Minibinder design against a Treponema lecithinolyticum DUF4879 protein

Exposed aromatic and aliphatic side chains lie among polar groups on the strands and loops of this site. A binder has to cover the greasy patches without stranding hydrogen-bonding groups away from water. The target was the DUF4879 domain-containing protein of Treponema lecithinolyticum, possibly a single domain of it, and the binder had 70 residues. All structures were models, and effects on binding were predicted from them, not measured.

Target sequence: MYGDAKPLTKVFIVGVISSEHPQWEIISGNMTQTKYHHGGDEMYIQTAEIGYGGKGTARLNGSLLELKQDPVSIVDNRNIIIGYYKIWNACGKQHGHFQYENQSIITPFYSYSVSLNII

Starting binder: MSSLAYRLNDDGNMLLFVQELPEEILLQALFFGKRGSLRSFRARVPNDGDSLEEVAERFAERAEKYRRAA

The two are predicted to dock like this:
């Protein structure tokens, strides 16, 4: 429930995996581009967010991506939801510019974004 | 989140999430199955005070067996 919900304060990219690179490539906080090439029939981008945001908007080369599965909650040591992991479905898409943004649904209602060039 | 929120297994093909609660540890692995589709494997295990590294290693072994069968 949302009784002690915290506002969204951060979004970030966790990793990328694809048919052409079937090991997860972990994305560190300062990376603006993947180290490895990605592509093929399937590609997925894992994001994370801290706090409560909306559904979020993920795009690859401007095209909207859908979630692959329901978000997985991140919990604190009291089992209170403090964020989510989300997997974005980029299957059948070309490598390129990935963008994710979300806006807090708890005051203050700030927006946060992150991007990555997937090569 | 700052220490063992997520990591790769040794082969790099599985992304492992580890979340410690007082009485249990929540675990998830994400990987391509043998047909090339993204799969997940989840577990909840008792928190018996073992190190999270040991718990994650045992979970990774379970997840690898599942991955080979998937």
């Amino acid at each position: 429930m949302y009784g002690d919900a915290k506002p969204l304060t951060k979004v970030f990219i966790v990793g990328v995996i694809s048919s052409e690179h079937p090991q997860w490539e972990i994305i560190s906080g300062n990376m603006t581009q993947t180290k490895y090439h990605h592509g093929g029939d399937e590609m997925y981008i894992q994001t994370a967010e801290i706090g409560y945001g909306g559904k979020g908007t993920a795009r690859l080369n401007g095209s909207l991506l859908e979630l692959k599965q329901d978000p997985v909650s991140i919990v604190d040591n009291r089992n209170i939801i403090i964020g989510y992991y989300k997997i974005w479905n980029a299957c059948g898409k070309q490598h390129g510019h990935f963008q994710y943004e979300n806006q807090s649904i708890i005051t203050p209602f700030y927006s946060y974004s992150v991007s990555l060039n997937i090569i | 989140m700052s220490s063992l929120a997520y990591r790769l297994n040794d082969d790099g093909n599985m992304l492992l999430f580890v979340q410690e609660l007082p009485e249990e540890i929540l675990l998830q692995a994400l990987f391509f199955g043998k047909r090339g589709s993204l799969r997940s494997f989840r577990a909840r295990v008792p928190n018996d005070g073992d190190s999270l590294e040991e718990v994650a290693e045992r979970f990774a072994e379970r997840a690898e067996k599942y991955r080979r069968a998937a």

Each round mutated the current lead, initially the starting binder, and was compared with it.

Round 1 combined L8M/L15F/F17Q/L30Y and gave a large predicted loss. All four positions, one on each of the first and third strands and two on the second, had made nonpolar contacts: L8 with target W24 and I26, L15 with target V14 and W24, F17 with target Q46 and Y85, and L30 with target W24 and I87. The variant could not be placed reliably, and no single mutation could be blamed.

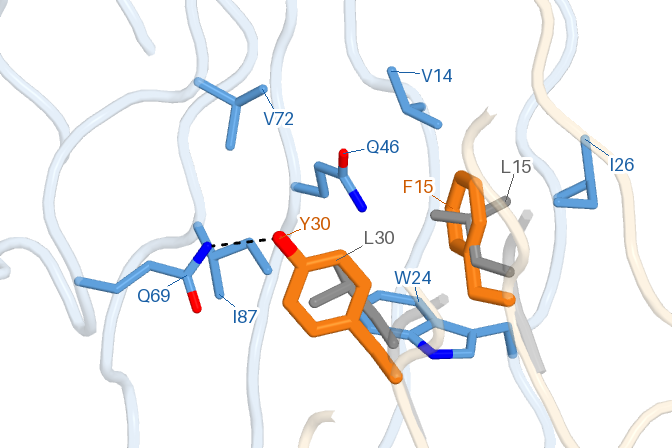
L30Y and L15F near target V14, W24 and I87, with old side chains gray, new ones orange and target residues blue. In every panel, a dashed line is a polar contact in that particular model; the text follows the consensus of the predictions, so the two can differ.

In round 2, L30S alone was expected to hurt badly. Besides covering target W24 and I87, L30 had hydrogen-bonded to W24 through its backbone. Serine could still offer that backbone but little nonpolar surface, which may explain why this variant's placement was uncertain.

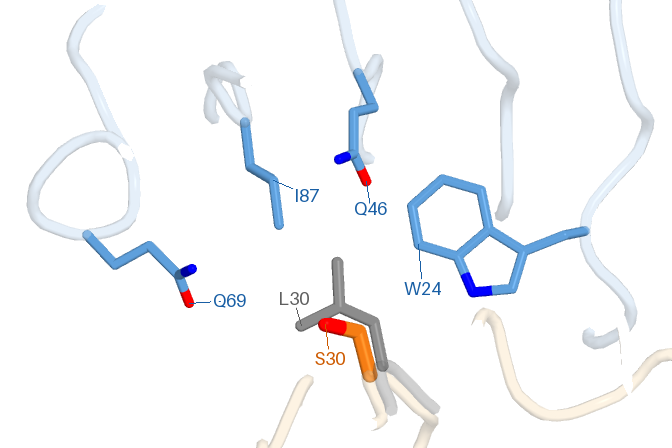
L30S with target W24 and I87.

Round 3, F17I, was predicted to improve binding and became the current lead. Isoleucine kept the contact with target Y85 and gave up the one with Q46. A compact, branched side chain suits a strand and perhaps fitted better than a ring beside the polar glutamine.

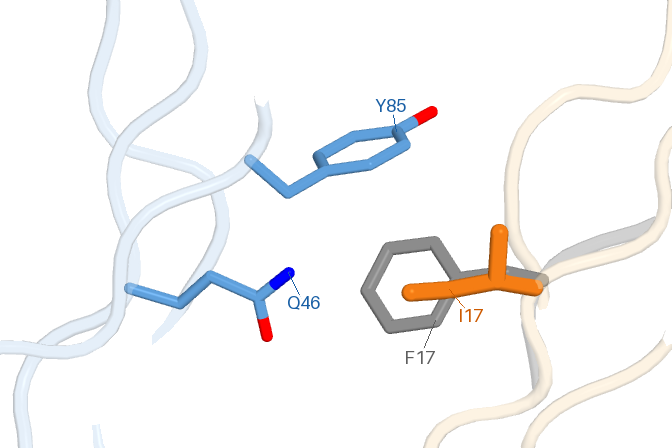
F17I with target Q46 and Y85.

L26A, in round 4, brought a large predicted loss. Binder L26, on the third strand, had only grazed target V75 and N79, and alanine made no consistent contact. Binder L21 meanwhile traded target N77 for V75. These small changes did not explain the result, though L26 may have supported the binder's own structure.

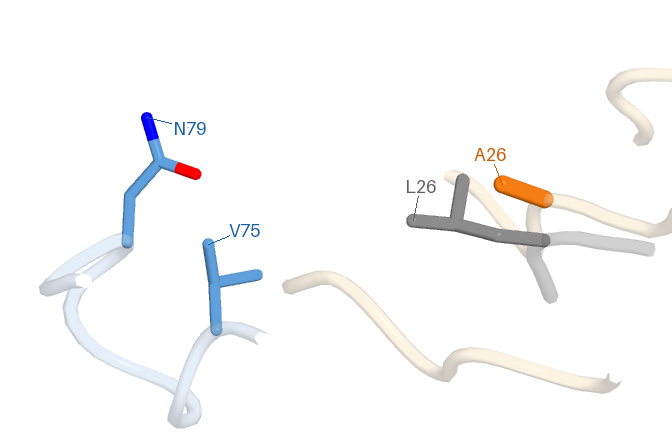
L26A with target V75 and N79.

Round 5 tested Y6D, which was predicted to impair binding severely. The first-strand tyrosine had lain against target F12, V14 and Y85, and no dependable complex emerged without it. A short, charged aspartate would cover little of that hydrophobic patch and be costly to bury.

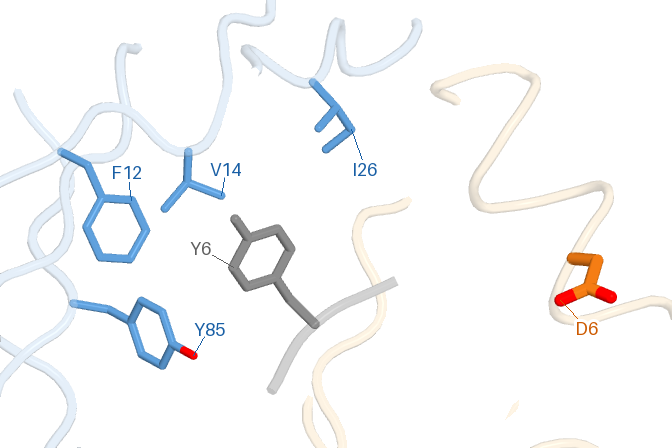
Y6D overlaid on the earlier pose, near target F12, V14 and Y85.

S40R was expected to hurt greatly in round 6. The fourth-strand serine had just brushed target Q69, and the arginine variant had no well-defined placement. With so little contact to lose, crowding by the long side chain was a plausible cause.

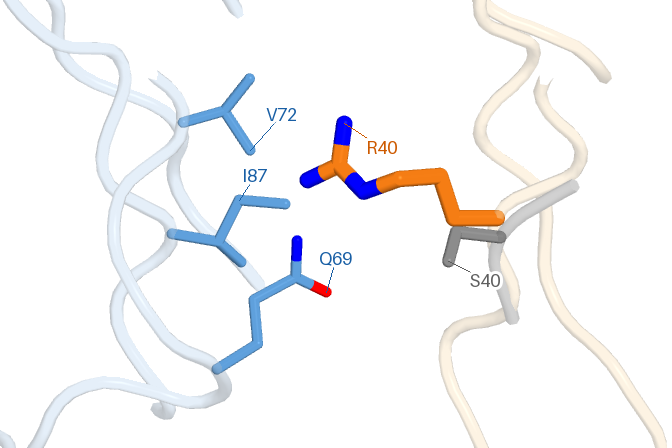
S40R with target Q69, V72 and I87.

Another large predicted loss came from L38K in round 7. On the fourth strand, L38 had rested against target Y44, K68 and I87. Lysine would bring a positive charge into this mostly nonpolar contact and close to K68, a likely reason the model found no convincing fit.

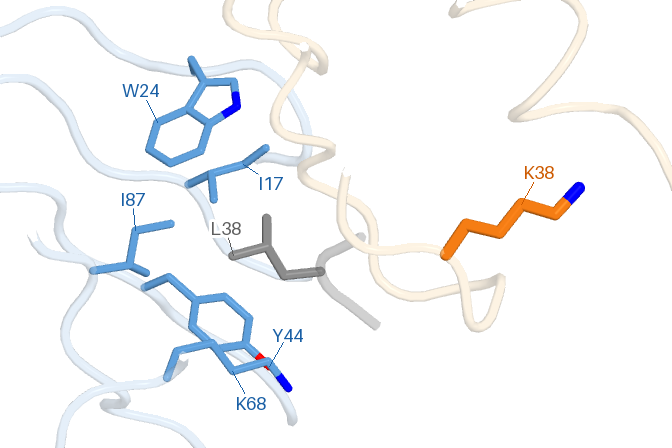
L38K overlaid on the earlier pose, near target Y44, K68 and I87.

Round 8 introduced L21N/L30Y/G36K/S37K, together predicted to impair binding sharply. Several contacts appeared: Y30 added a hydrogen bond to target Q69, K36 reached target S19, K37 formed a salt bridge with target E42, and binder P22 met target N77. However, loop residue 21 lost its packing against target N77 and N79, and binder Q19 lost its hydrogen bond to the backbone of target V75. The new contacts apparently did not compensate, although the mutations could not be judged separately.

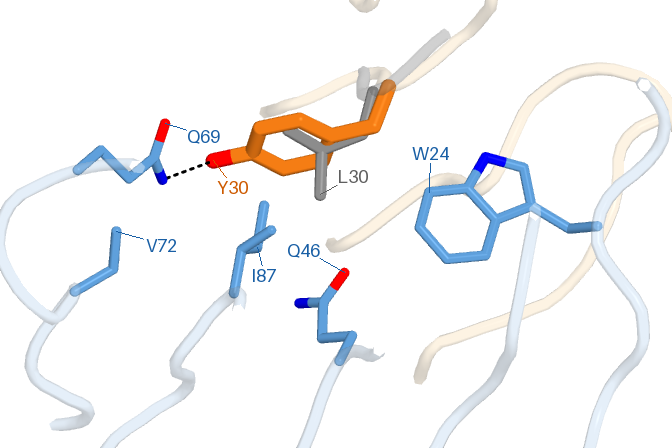
L30Y with target W24, Q69 and I87.

In round 9, Q19L was expected to hurt substantially. From the second strand, Q19 had hydrogen-bonded to the backbone of target S73 and V75. Leucine has a similar size but no amide to make those bonds, and their absence probably left the complex ill-defined.

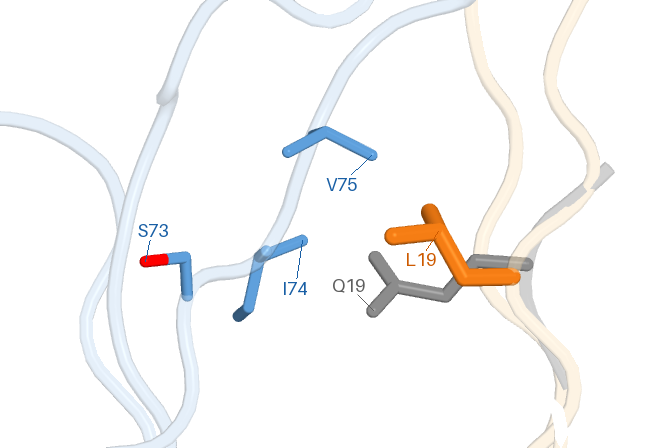
Q19L overlaid on the earlier pose, near target S73, I74 and V75.

N13K/L15I/P22Y/L38D made round 10 a large predicted loss. The loop residues N13 and P22 had been marginal to the interface, whereas L15 had covered target V14 and W24, and L38 target Y44, K68 and I87. No reliable arrangement was found. A charge at position 38 was again suspect, but it was not isolated here.

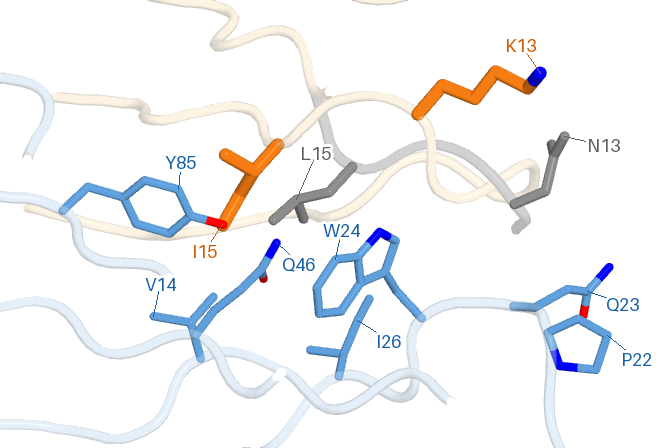
L15I and N13K with target V14, Q23 and W24.

Round 11, D11E, left predicted binding essentially unchanged and was not kept. Both acidic residues only skimmed target Q23 from a loop, so the extra methylene presumably had little to act on.

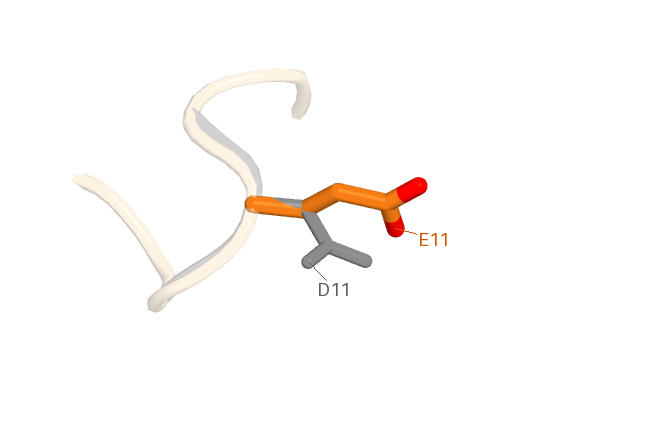
D11E, with no target residue close enough to be drawn.

F32Y, in round 12, was predicted to impair binding heavily. The third-strand phenylalanine had nestled among target I17, S18, P22, E42 and Y44, and the variant had no trustworthy placement. The added hydroxyl may have lacked either room or a hydrogen-bonding partner.

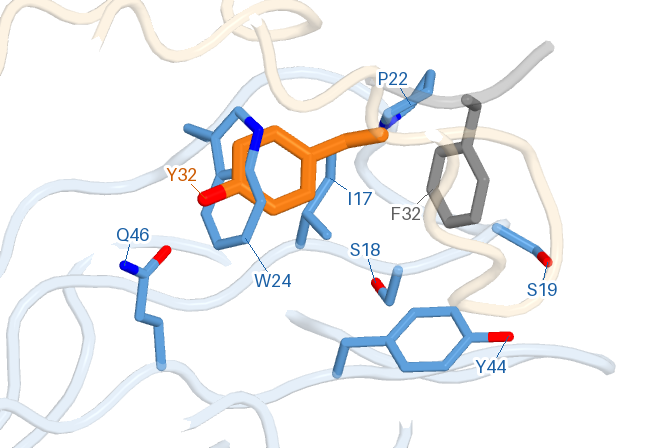
F32Y overlaid on the earlier pose, near target I17, P22 and Y44.

Round 13 tried L8G, with a large predicted loss. Glycine removed the side chain that had covered target W24 and I26, and it also tends to destabilize strands. Either effect could explain why the binder no longer settled into a clear position.

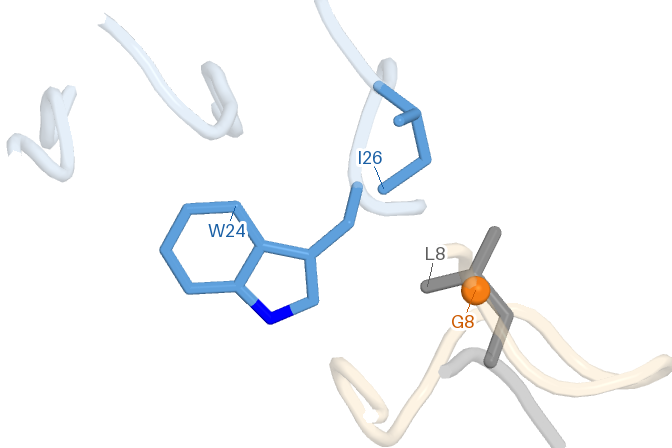
L8G with target W24 and I26.

G12W was expected to hurt severely in round 14. The loop glycine had made a main-chain hydrogen bond with the backbone of target W24, and the variant's complex was uncertain. That close approach probably depended on glycine's small size or its unusual freedom of backbone angles.

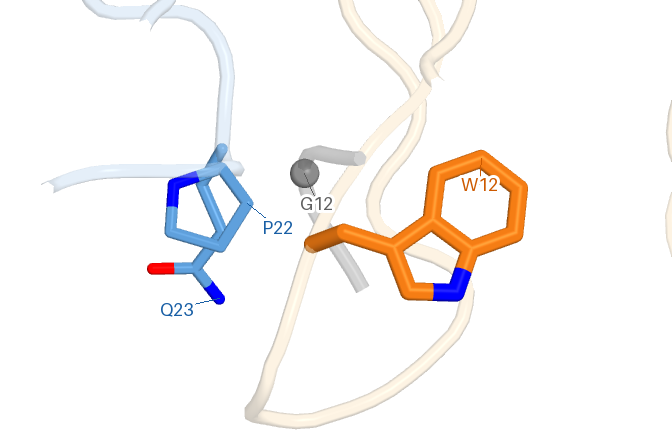
G12W overlaid on the earlier pose, near target P22 and Q23.

Round 15, F32L, gave a predicted gain and was carried forward. Leucine kept target I17, S18, P22 and Y44 while dropping E42. Binder L38 gained a backbone hydrogen bond to target Y44, although binder Y6 lost touch with target F12. Taken with F32Y, this suggested a tight recess better suited to a medium-sized nonpolar residue.

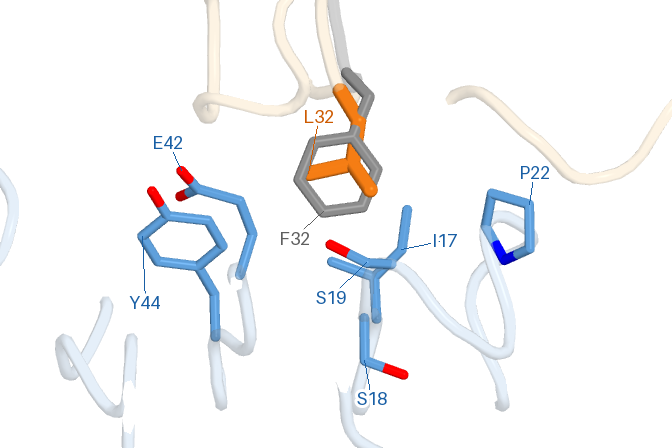
F32L with target I17, P22, E42 and Y44.

In round 16, A5S/N13S/L30S/S37R was predicted to improve binding, and all four mutations entered the current lead. The loop serines at 5 and 13 remained peripheral. S30 kept the backbone bond to target W24 but lost target I87, and R37 sat near the like-charged target K68. Binder Y6 regained target F12 and binder L15 engaged target V14, while L38 lost its bond to target Y44. The contacts did not clearly explain the gain. L30S alone had been a large predicted loss in the starting binder, so its effect seemed to depend on the surrounding sequence.

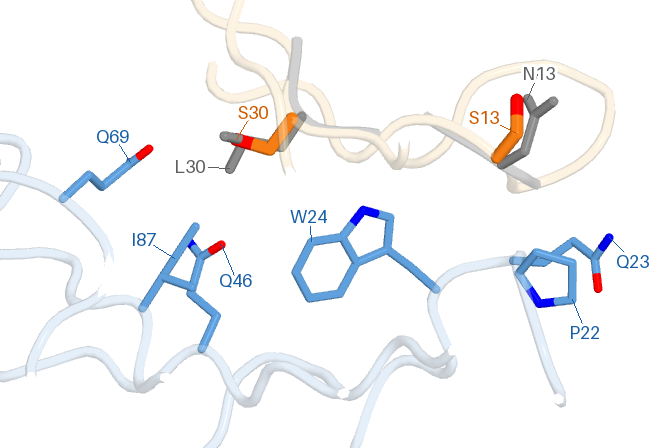
L30S and N13S with target Q23, W24 and I87.

Round 17, L8I/D11L/S13F/R37M, was expected to hurt considerably. Methionine removed the charge near target K68, and L11 and F13 made only glancing contacts. The binder shifted: I8 no longer held target W24 and I26, L4 left target I50, and Y6 left target F12 and Y85. Binder M14 met target V14 and W24 instead, and binder L16 met target Y85. The new arrangement seemed a poor substitute, but its cause could not be assigned to one mutation.

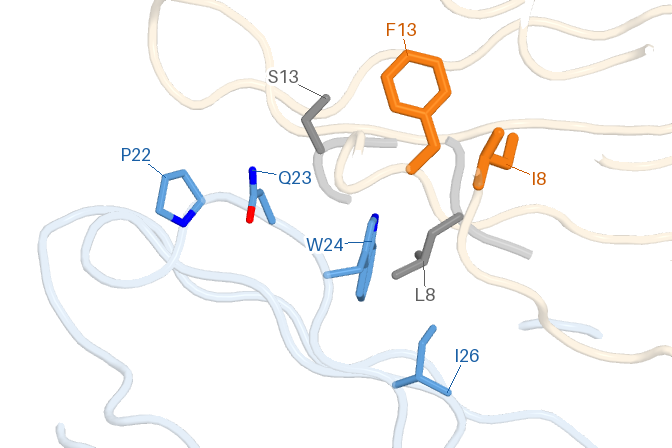
L8I and S13F with target Q23, W24 and I26.

L4A made no appreciable predicted difference in round 18 and was not adopted. The loop leucine had touched target F12, I50, I74 and Y85, whereas alanine only grazed the last two. Binder L15 also lost target V14, and binder L21 exchanged target N77 and N79 for V75. Contacts near the binder's N-terminus may have contributed less than their extent suggested.

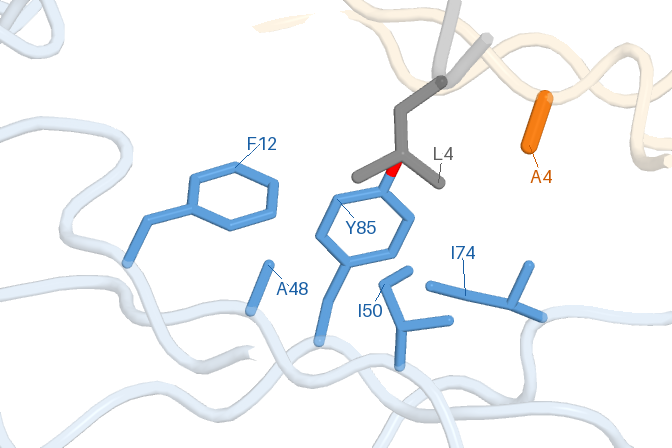
L4A with target F12, I50, I74 and Y85.

Round 19 brought L4F/Q19Y/S30N/L32V and a large predicted loss, with no credible placement on the target. Q19Y removed the amide that had bonded to target S73 and V75, echoing Q19L. The bulkier residues at 4 and 30, or a valine too short for target I17, P22 and Y44, could also have contributed.

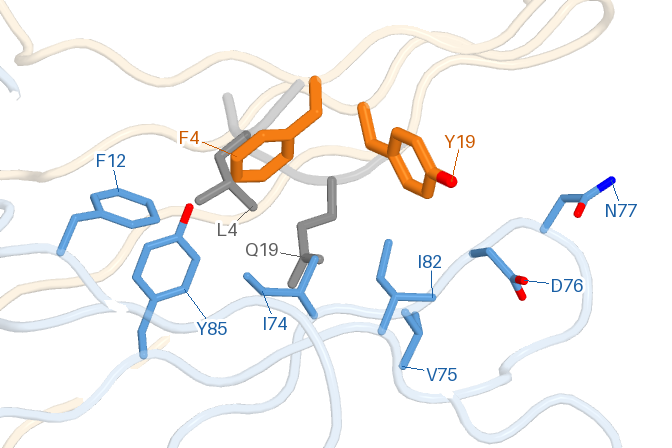
L4F and Q19Y with target F12, I74, V75 and Y85.

The best design was the lead from round 16, carrying A5S/N13S/F17I/L30S/F32L/S37R. It had a confidently modelled interface and a large predicted gain over the start.

Final binder: MSSLSYRLNDDGSMLLIVQELPEEILLQASFLGKRGRLRSFRARVPNDGDSLEEVAERFAERAEKYRRAA

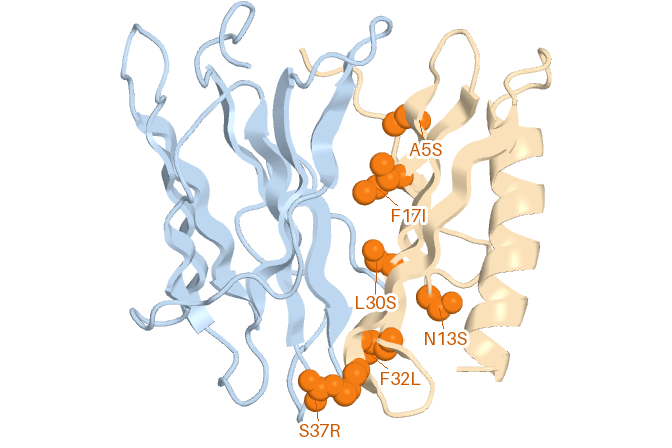
The final complex, with the target pale blue, the binder pale orange and side chains that differ from the start as orange spheres.

Overall, the predictions favored well-fitted hydrophobic side chains on the binder's strands: Y6 over target F12, V14 and Y85, L8 over target W24 and I26, and L38 against target Y44, K68 and I87. Aliphatic residues were preferred to phenylalanine in two places, I17 beside target Y85 and L32 among target I17, P22 and Y44. Binder L15 also covered target V14 and W24, but was never varied alone. The favored polar anchors were the Q19 amide on the backbone of target S73 and V75, and the backbones of G12 and residue 30 on target W24.

The predictions argued against aspartate at binder position 6, lysine at 38, bulky residues at 12 and 40, tyrosine at 32, and trimming L8 or L26. Position 4 tolerated alanine and position 11 glutamate, while serine at 30 was favored only together with other mutations.